The surface covered by this binder combines a helical face rich in basic residues, neighboring strands with exposed aromatic side chains, and a lysine-bearing loop. It belongs to the ribonuclease P protein component of a Flavobacteriales bacterium, and the binder is a nanobody of 124 residues. Every structure and every statement about binding here comes from computation rather than experiment.

Target sequence: MFSFHKQERLNNKKRINKLFRSGKFFSQEPFQIYWLETKQEKNIIELLVSVPKKNIKFAVNRNIIKRMVKEAYRLNKKALQEQVNREKKSFSVAIIYMNNKIPSYLYVEKKIKLILERFTTII

Starting nanobody: QVQLQESGGGLVQAGGSLRLSCAASGRTFILKYMGWFRQAPGKEREFVAAVDLGDGKTYYADSVKGRFTISRDNAKNTVFLQMNSLKPEDTAVYYCAGLAYDGDPRDREAIVYWGKGTQVTVSS

Predicted starting complex, target first:
Amino acid sequence: MFSFHKQERLNNKKRINKLFRSGKFFSQEPFQIYWLETKQEKNIIELLVSVPKKNIKFAVNRNIIKRMVKEAYRLNKKALQEQVNREKKSFSVAIIYMNNKIPSYLYVEKKIKLILERFTTII
Amino acid sequence: QVQLQESGGGLVQAGGSLRLSCAASGRTFILKYMGWFRQAPGKEREFVAAVDLGDGKTYYADSVKGRFTISRDNAKNTVFLQMNSLKPEDTAVYYCAGLAYDGDPRDREAIVYWGKGTQVTVSS
């Protein structure tokens, strides 16, 4: 039912800069996560997925990993999004892939679930 | 977070050379690009050079192409700007710049981390 809409994509330069400059962060191997509460007109999580070229050389492989992360997020975000709606909050989030190997989707989904579960406890 | 520290600025005669260094510390693993911008008095901060930390590709402003060379240490926490054939117009504060995402390293507004700057003065 729910998709990963354009409005859920973090692409605003000022919000991205503030996220990396001032955001909180934690690790969940193979990912590093930055996050920051923002003031938005809507109760939303804006997500940026980064797969650094220094870790994954070829663009086709970086795009595969990005798609895996976005799909895992889309399928598992419901509880977190409902909490964000109830609490009338907004966030900027970056998920950064740190490994030099292409992971399986199942491994990515397992780790994304852990990341989202942690968000529900810290926000 | 990431801290950027410049060194190597100073006073040089026109036609001379300087070599700037920028050391990155902290959570440097998130950096995608490092580079240099400069700001002359009364002007906006402008792009000079950048290097992609993943593949080593370099980018230069037209005004410095052929005279300046950006490079990086293979240990990956330091970048250098070799500035040759310096002109009085190159006089500025030079800022190290770091970008952590898939933005354009030539776009001042995409830069996430800035150094404190180092003065370069080229006398005639």

Residues are numbered sequentially along each chain, not by an antibody scheme. The nanobody's CDR1 lies against the target's strands and loop, CDR2 meets the same loop, and CDR3 covers the helical face. Each variant makes one mutation in the working design, the best sequence so far, and is compared with it.

We begin in CDR3 with serine in place of Tyr101, whose ring rests against the target's Ile16 and Phe20. The variant ranks worse. No reliable binding geometry emerges, so its contacts cannot be read, but serine is probably too small to cover this hydrophobic patch.

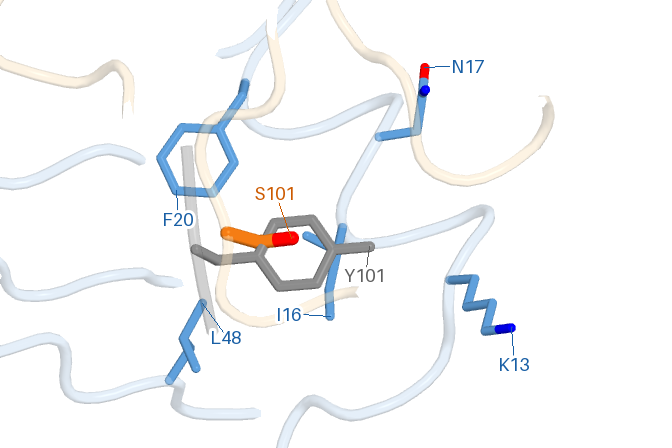
Serine in place of Tyr101 near the target's Lys13, Ile16, Asn17 and Phe20, with the old side chain gray, the new one orange and target residues blue. Throughout, dashed lines are the polar contacts of just the one model drawn; the discussion ignores those that don't recur across predictions.

Next door, the binder's Ala100 also touches the target's Phe20. Isoleucine in place of Ala100 is computed to be unfavorable. The larger side chain still meets Phe20, but the salt bridge from the binder's Asp52 to the target's Lys53 disappears. Added bulk may shift how the nanobody sits.

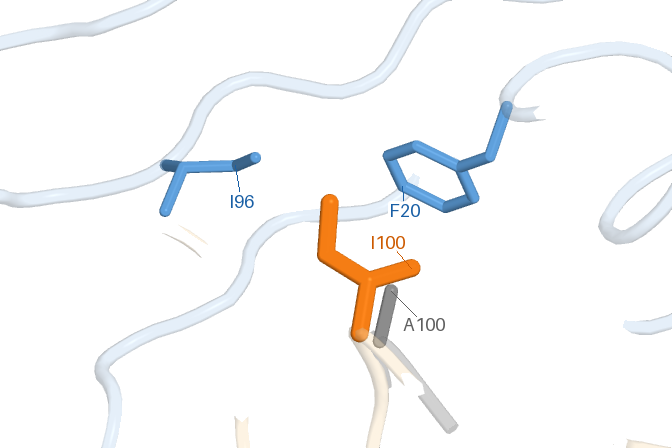
Isoleucine in place of Ala100, with the target's Phe20 and Ile96.

In CDR2, Asp55 lies against the target's Lys53 and forms a salt bridge with it. With glutamate in place of Asp55, predicted affinity is lower. Glutamate stays in contact with the lysine but loses the bridge. The charge is the same, so the extra methylene probably carries the carboxylate out of position.

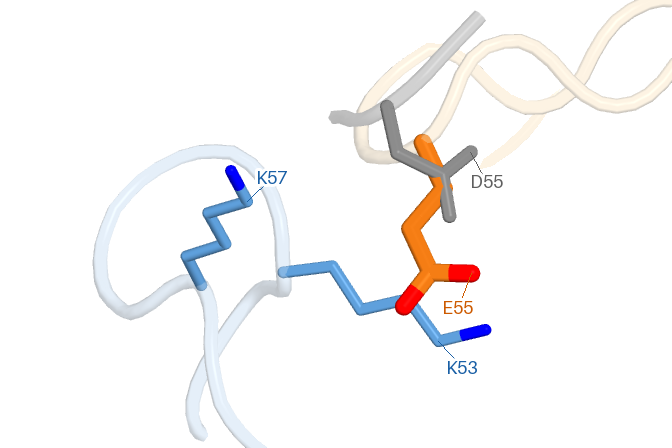
Glutamate in place of Asp55, with the target's Lys53 and Lys57.

Now consider serine in place of Ile111, a CDR3 residue that only grazes the target's Asn17 and Arg21. The variant ranks about the same and is not adopted. Serine keeps a marginal contact with Asn17, and the side chain here seems to contribute little.

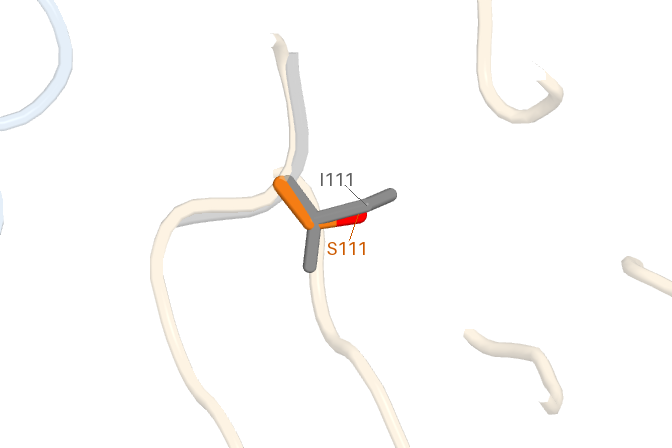
Serine in place of Ile111, with no target residue close enough to be drawn.

We return to the tyrosine that covers the target's Ile16 and Phe20, with tryptophan in place of Tyr101. This variant ranks better and becomes the working design. The indole lies against the target's Lys13 and Ile16, and the backbone of the binder's Ile111 gains a hydrogen bond to the target's Arg21. Taken with the serine result, this suggests a preference for a broad ring, which can cover both an isoleucine and the aliphatic stem of a lysine.

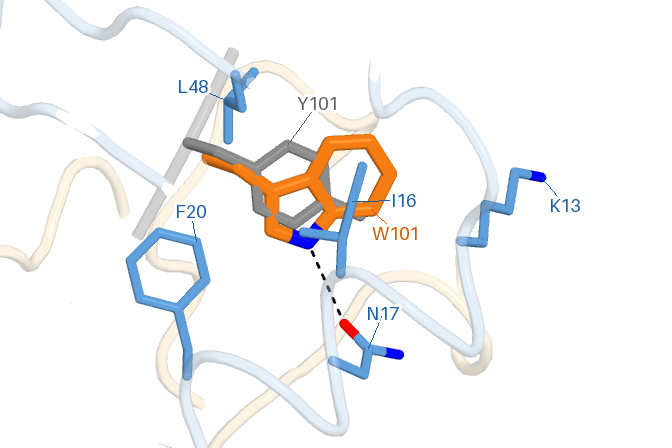
Tryptophan in place of Tyr101, with the target's Lys13, Ile16, Asn17 and Phe20.

The binder's Tyr113, at the end of CDR3, leans on the target's Phe20 and Arg21 and hydrogen-bonds to the Phe20 backbone. Alanine in place of Tyr113 lowers predicted affinity. Alanine makes no lasting contact, and the bond between the binder's Ile111 and the target's Arg21 goes too. The tyrosine likely helps hold this stretch of loop against the helix.

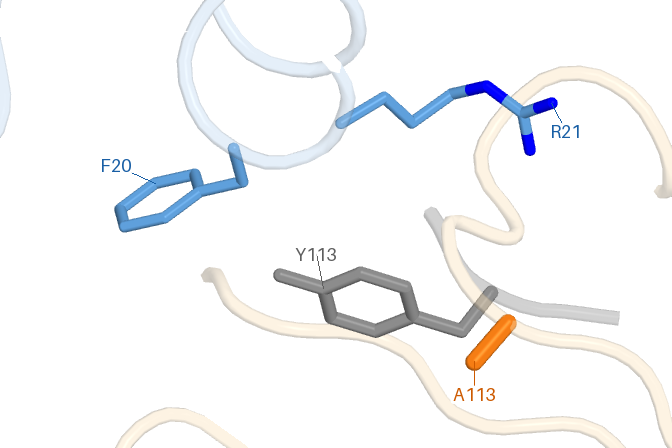
Alanine in place of Tyr113, with the target's Phe20 and Arg21.

Moving to CDR1, we try glycine in place of Leu31, which hydrogen-bonds to the target's Lys54 through its own backbone. The variant ranks far worse, and its position on the target is too uncertain to interpret. Glycine has the backbone atoms needed for that bond, so one plausible explanation is that the leucine side chain keeps the loop in shape.

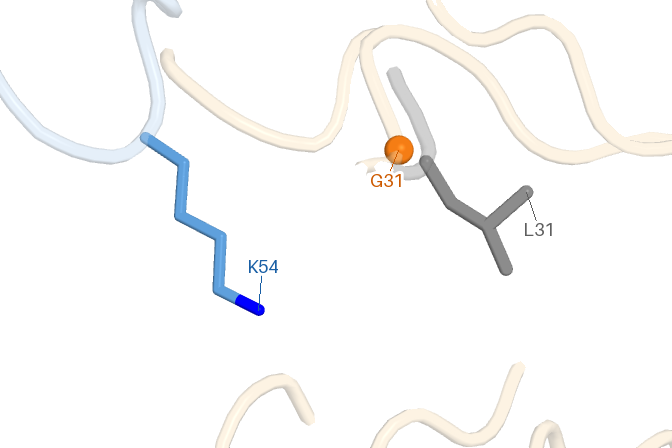
Glycine in place of Leu31, with the target's Lys54.

Back in CDR3, Val112 sits against the target's Asn17 and Phe20, while its backbone bonds to the target's Arg21. Threonine in place of Val112 is computed to be strongly favorable, and it joins Trp101 in the working design. Threonine keeps the Arg21 bond and the contact with Asn17, and adds a hydrogen bond to that asparagine. The backbone of the binder's Ala110 now bonds to Asn17 as well. The likely advantage is that threonine retains valine's branched shape while offering a hydroxyl to a polar neighbor.

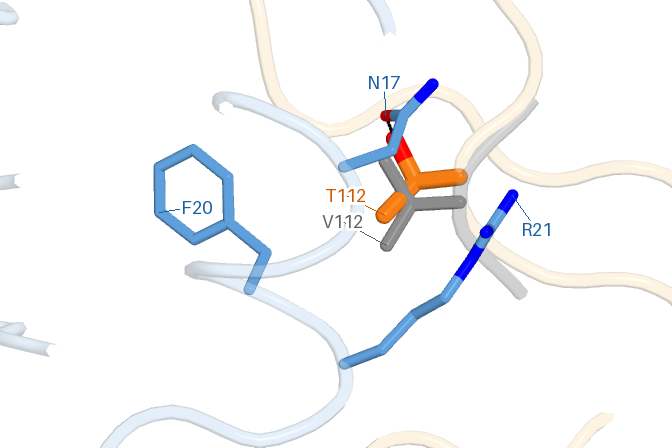
Threonine in place of Val112, with the target's Asn17, Phe20 and Arg21.

The next variant has leucine in place of Gly54, a CDR2 residue at the fringe of the target's Lys53 and Lys54. Predicted affinity is much lower. The model cannot place the binder with confidence, so contacts offer no explanation. There may be no room for leucine, or the turn may need backbone angles that favor glycine.

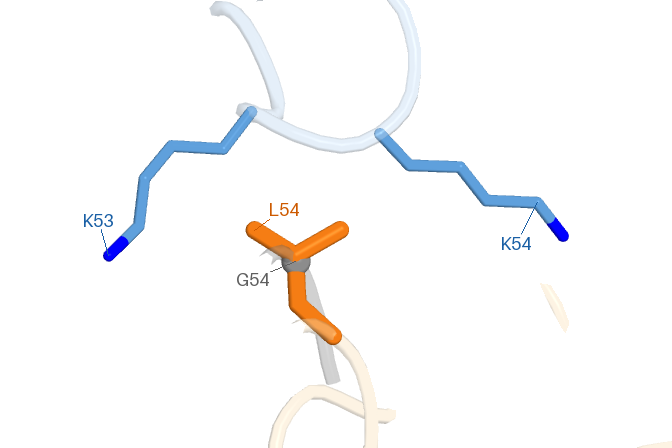
Leucine in place of the binder's Gly54, with the target's Lys53 and Lys54.

In CDR1, Arg27 lies across the target's Phe25 and Tyr34 and hydrogen-bonds to its Gln32 and Tyr34. Lysine in place of Arg27 ranks far worse. Only the Phe25 contact survives. Positive charge is apparently not enough: arginine's flat guanidinium group can lie against a ring and donate hydrogen bonds in several directions, which lysine's amine does less well.

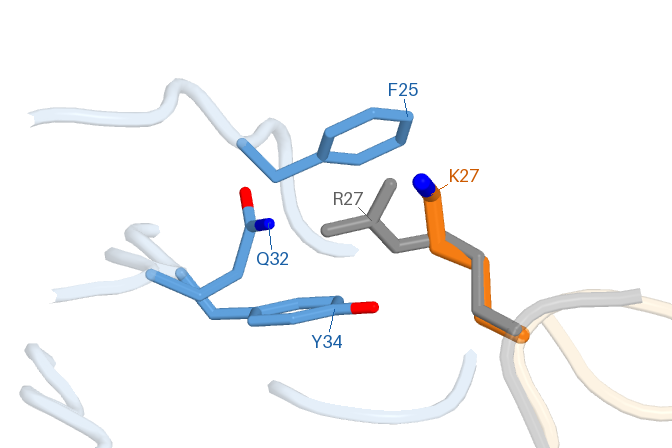
Lysine in place of Arg27, with the target's Phe25, Gln32 and Tyr34.

Next comes alanine in place of Thr112, the binder residue that bonds to the target's Asn17 and, through its backbone, to Arg21. The mutation is computed to be strongly unfavorable. Alanine merely brushes those residues. The binder's Trp101 picks up the target's Phe20, but its Ala110 loses the bond to Asn17, and its Ile111 and Tyr113 let go of Arg21. Threonine therefore seems to position its neighbors as well as making its own contacts.

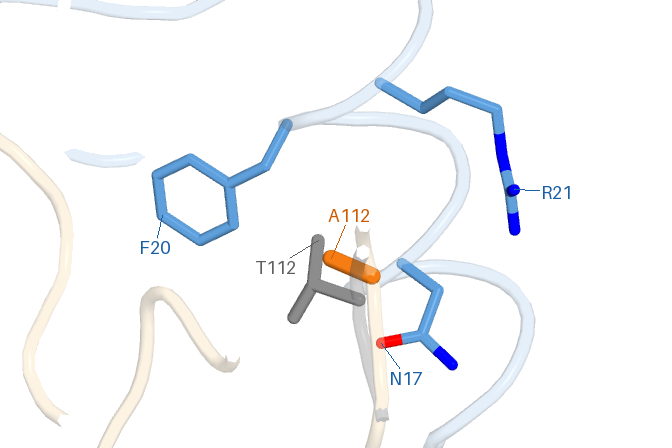
Alanine in place of Thr112, with the target's Asn17, Phe20 and Arg21.

Phenylalanine in place of Leu31 revisits the CDR1 residue whose backbone bonds to the target's Lys54. This variant ranks worse, though by less than glycine does. The bond persists, but the binder's Gln1 loses its hydrogen bond to the backbone of the target's Gly23, and the binder's Tyr113 no longer lies against the target's Phe20. A large hydrophobic group may support the loop, with the ring an imperfect fit.

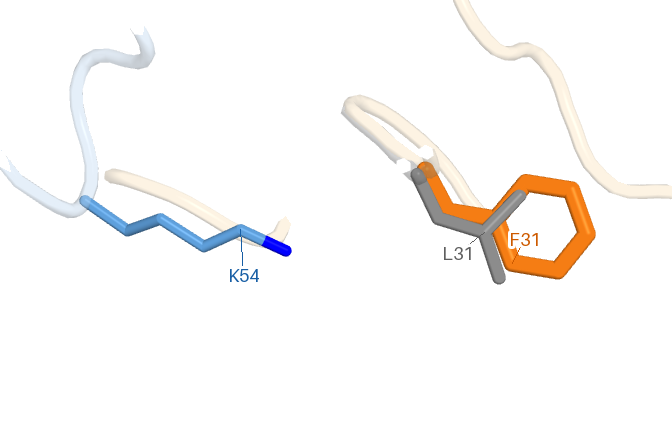
Phenylalanine in place of Leu31, with the target's Lys54.

Glutamine in place of Thr112 puts a longer polar side chain at the position that bonds to the target's Asn17 and Arg21. Predicted affinity is far lower. Glutamine touches the target's Asn17 and Phe20 but makes neither of threonine's hydrogen bonds. The binder's Trp101 also loses a bond to Asn17, and its Ile111 and Tyr113 lose their hold on Arg21. Comparing valine, alanine and glutamine, we can infer that the site prefers compact branching and a hydroxyl together.

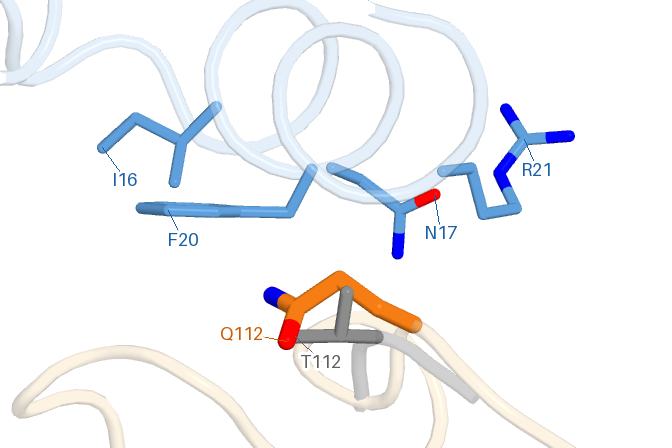
Glutamine in place of Thr112, with the target's Ile16, Asn17, Phe20 and Arg21.

The ring of Phe29, in CDR1, rests on the target's Gln32 and Met98, and its backbone bonds to the target's Lys54. With glycine in place of Phe29, the variant ranks much worse. The backbone bond remains, but the ring's contacts vanish and the binder's Arg27 no longer lies against the target's Tyr34. Elsewhere the binder's Ile30 reaches the target's Ile96, and its Thr112 shifts from Asn17 toward Phe20. These rearrangements apparently cannot replace the surface the ring covers.

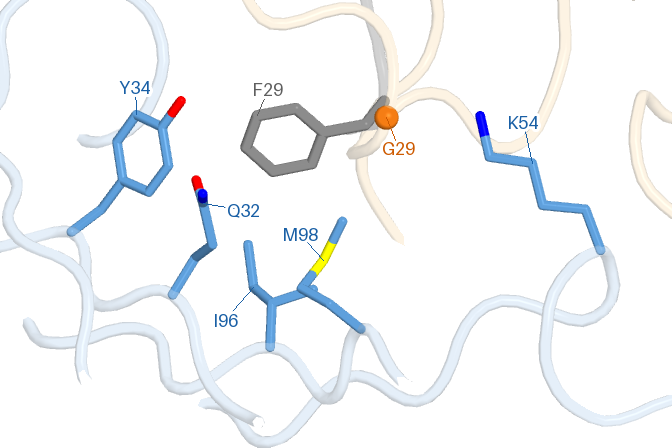
Glycine in place of Phe29, with the target's Gln32, Tyr34, Lys54, Ile96 and Met98.

Consider proline in place of Leu31, again at the binder's backbone link to the target's Lys54. The change is computed to be highly unfavorable. Proline holds no persistent contact. The binder's Thr28 moves onto the target's Phe25 and Tyr34, while the binder's Arg27 loses its hydrogen bonds and its Gln1 loses the bond to the target's Gly23. Proline restricts the backbone and probably reshapes CDR1.

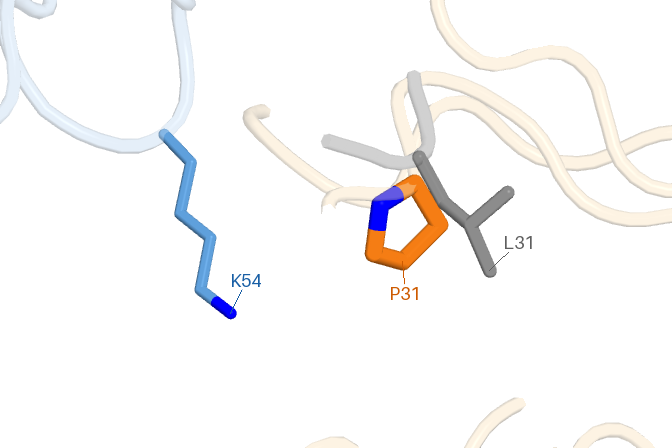
Proline in place of Leu31, with the target's Lys54.

Methionine in place of Arg27 puts an uncharged chain where arginine meets the target's Phe25, Gln32 and Tyr34. Predicted affinity is much lower. Methionine lies against both aromatic rings but lacks the hydrogen bonds to Gln32 and Tyr34, and the binder's Ile111 loses a backbone bond to the target's Asn17. Lysine keeps the charge and methionine keeps the ring contacts, yet both lose the hydrogen bonds, which points to those bonds as important.

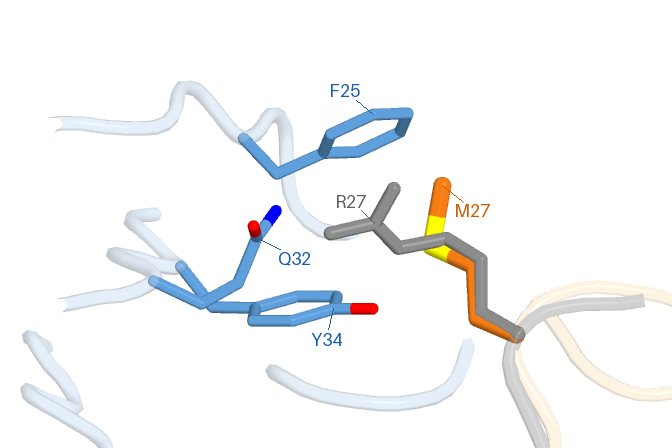
Methionine in place of Arg27, with the target's Phe25, Gln32 and Tyr34.

With threonine in place of Leu31, a small branched residue takes the position that bonds to the target's Lys54. The variant ranks far worse. Threonine makes no consistent contact, and the binder's Gln1, Phe29 and Tyr113 lose contacts with the target's Gly23, Gln32 and Phe20, respectively. The binder's Ile30 and Trp101 gain contacts with the target's Ile96 and Phe20. All the substitutions here fit the idea that leucine's size and hydrophobicity support the loop, although the contacts do not show how.

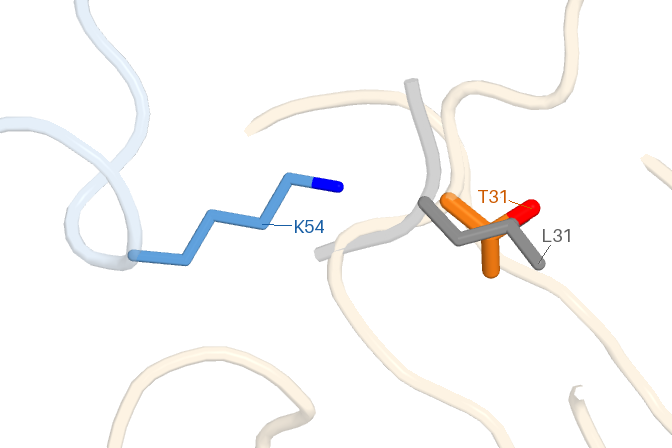
Threonine in place of Leu31, with the target's Lys54.

Leucine in place of Phe29 puts an aliphatic group where the ring meets the target's Gln32 and Met98. This mutation is computed to be strongly unfavorable. As with glycine, the backbone bond to the target's Lys54 stays and the side-chain contacts go. Hydrophobicity alone seems insufficient without the ring's reach and flat face.

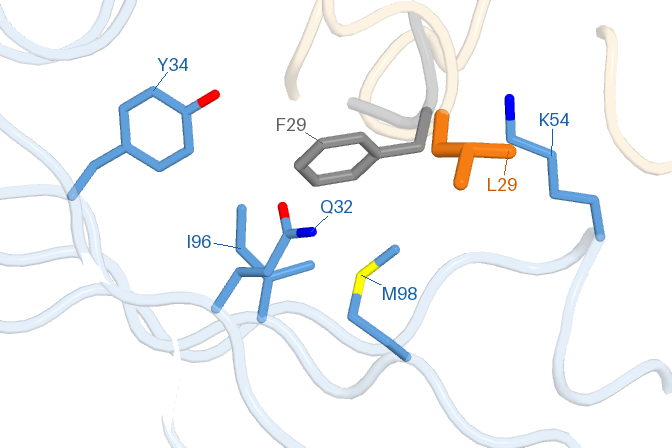
Leucine in place of Phe29, with the target's Gln32, Tyr34, Lys54, Ile96 and Met98.

The best design overall carries tryptophan in place of Tyr101 and threonine in place of Val112. It ranks far better than the starting nanobody, and its interface is predicted with confidence.

Final nanobody: QVQLQESGGGLVQAGGSLRLSCAASGRTFILKYMGWFRQAPGKEREFVAAVDLGDGKTYYADSVKGRFTISRDNAKNTVFLQMNSLKPEDTAVYYCAGLAWDGDPRDREAITYWGKGTQVTVSS

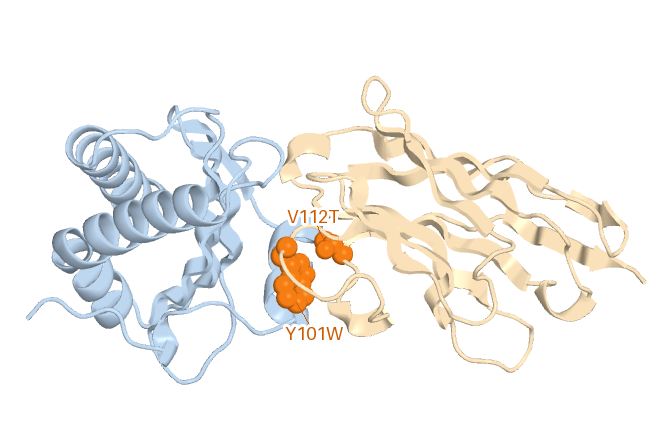
The final complex, with the target pale blue, the binder pale orange and the side chains that differ from the start as orange spheres.

What does this target want from a binder? Along the helical face, the predictions favor a broad aromatic at binder position 101, over the target's Lys13 and Ile16, and threonine at 112, bonded to the target's Asn17. They also favor a small residue at 100 and tyrosine at 113, both against the target's Phe20. Position 111 bonds through its backbone in the final design, and it tolerates serine in the starting one. On the strands, the preference is for arginine at binder position 27, facing the target's Phe25, Gln32 and Tyr34, and phenylalanine at 29, against the target's Gln32 and Met98. Beside the lysine-bearing loop, it is for leucine at 31, glycine at 54 and aspartate at 55. The binder's Asp52, Asp102 and Asp107 form modelled salt bridges with the target's Lys53, Lys66 and Lys13, respectively, but these aspartates remain untested.

The predictions argue against trimming the interface aromatics, adding bulk at binder positions 54 or 100, or replacing a residue such as Leu31 just because only its backbone bonds to the target. They also discourage swaps that keep charge or hydrophobicity while losing the shape that makes the contact.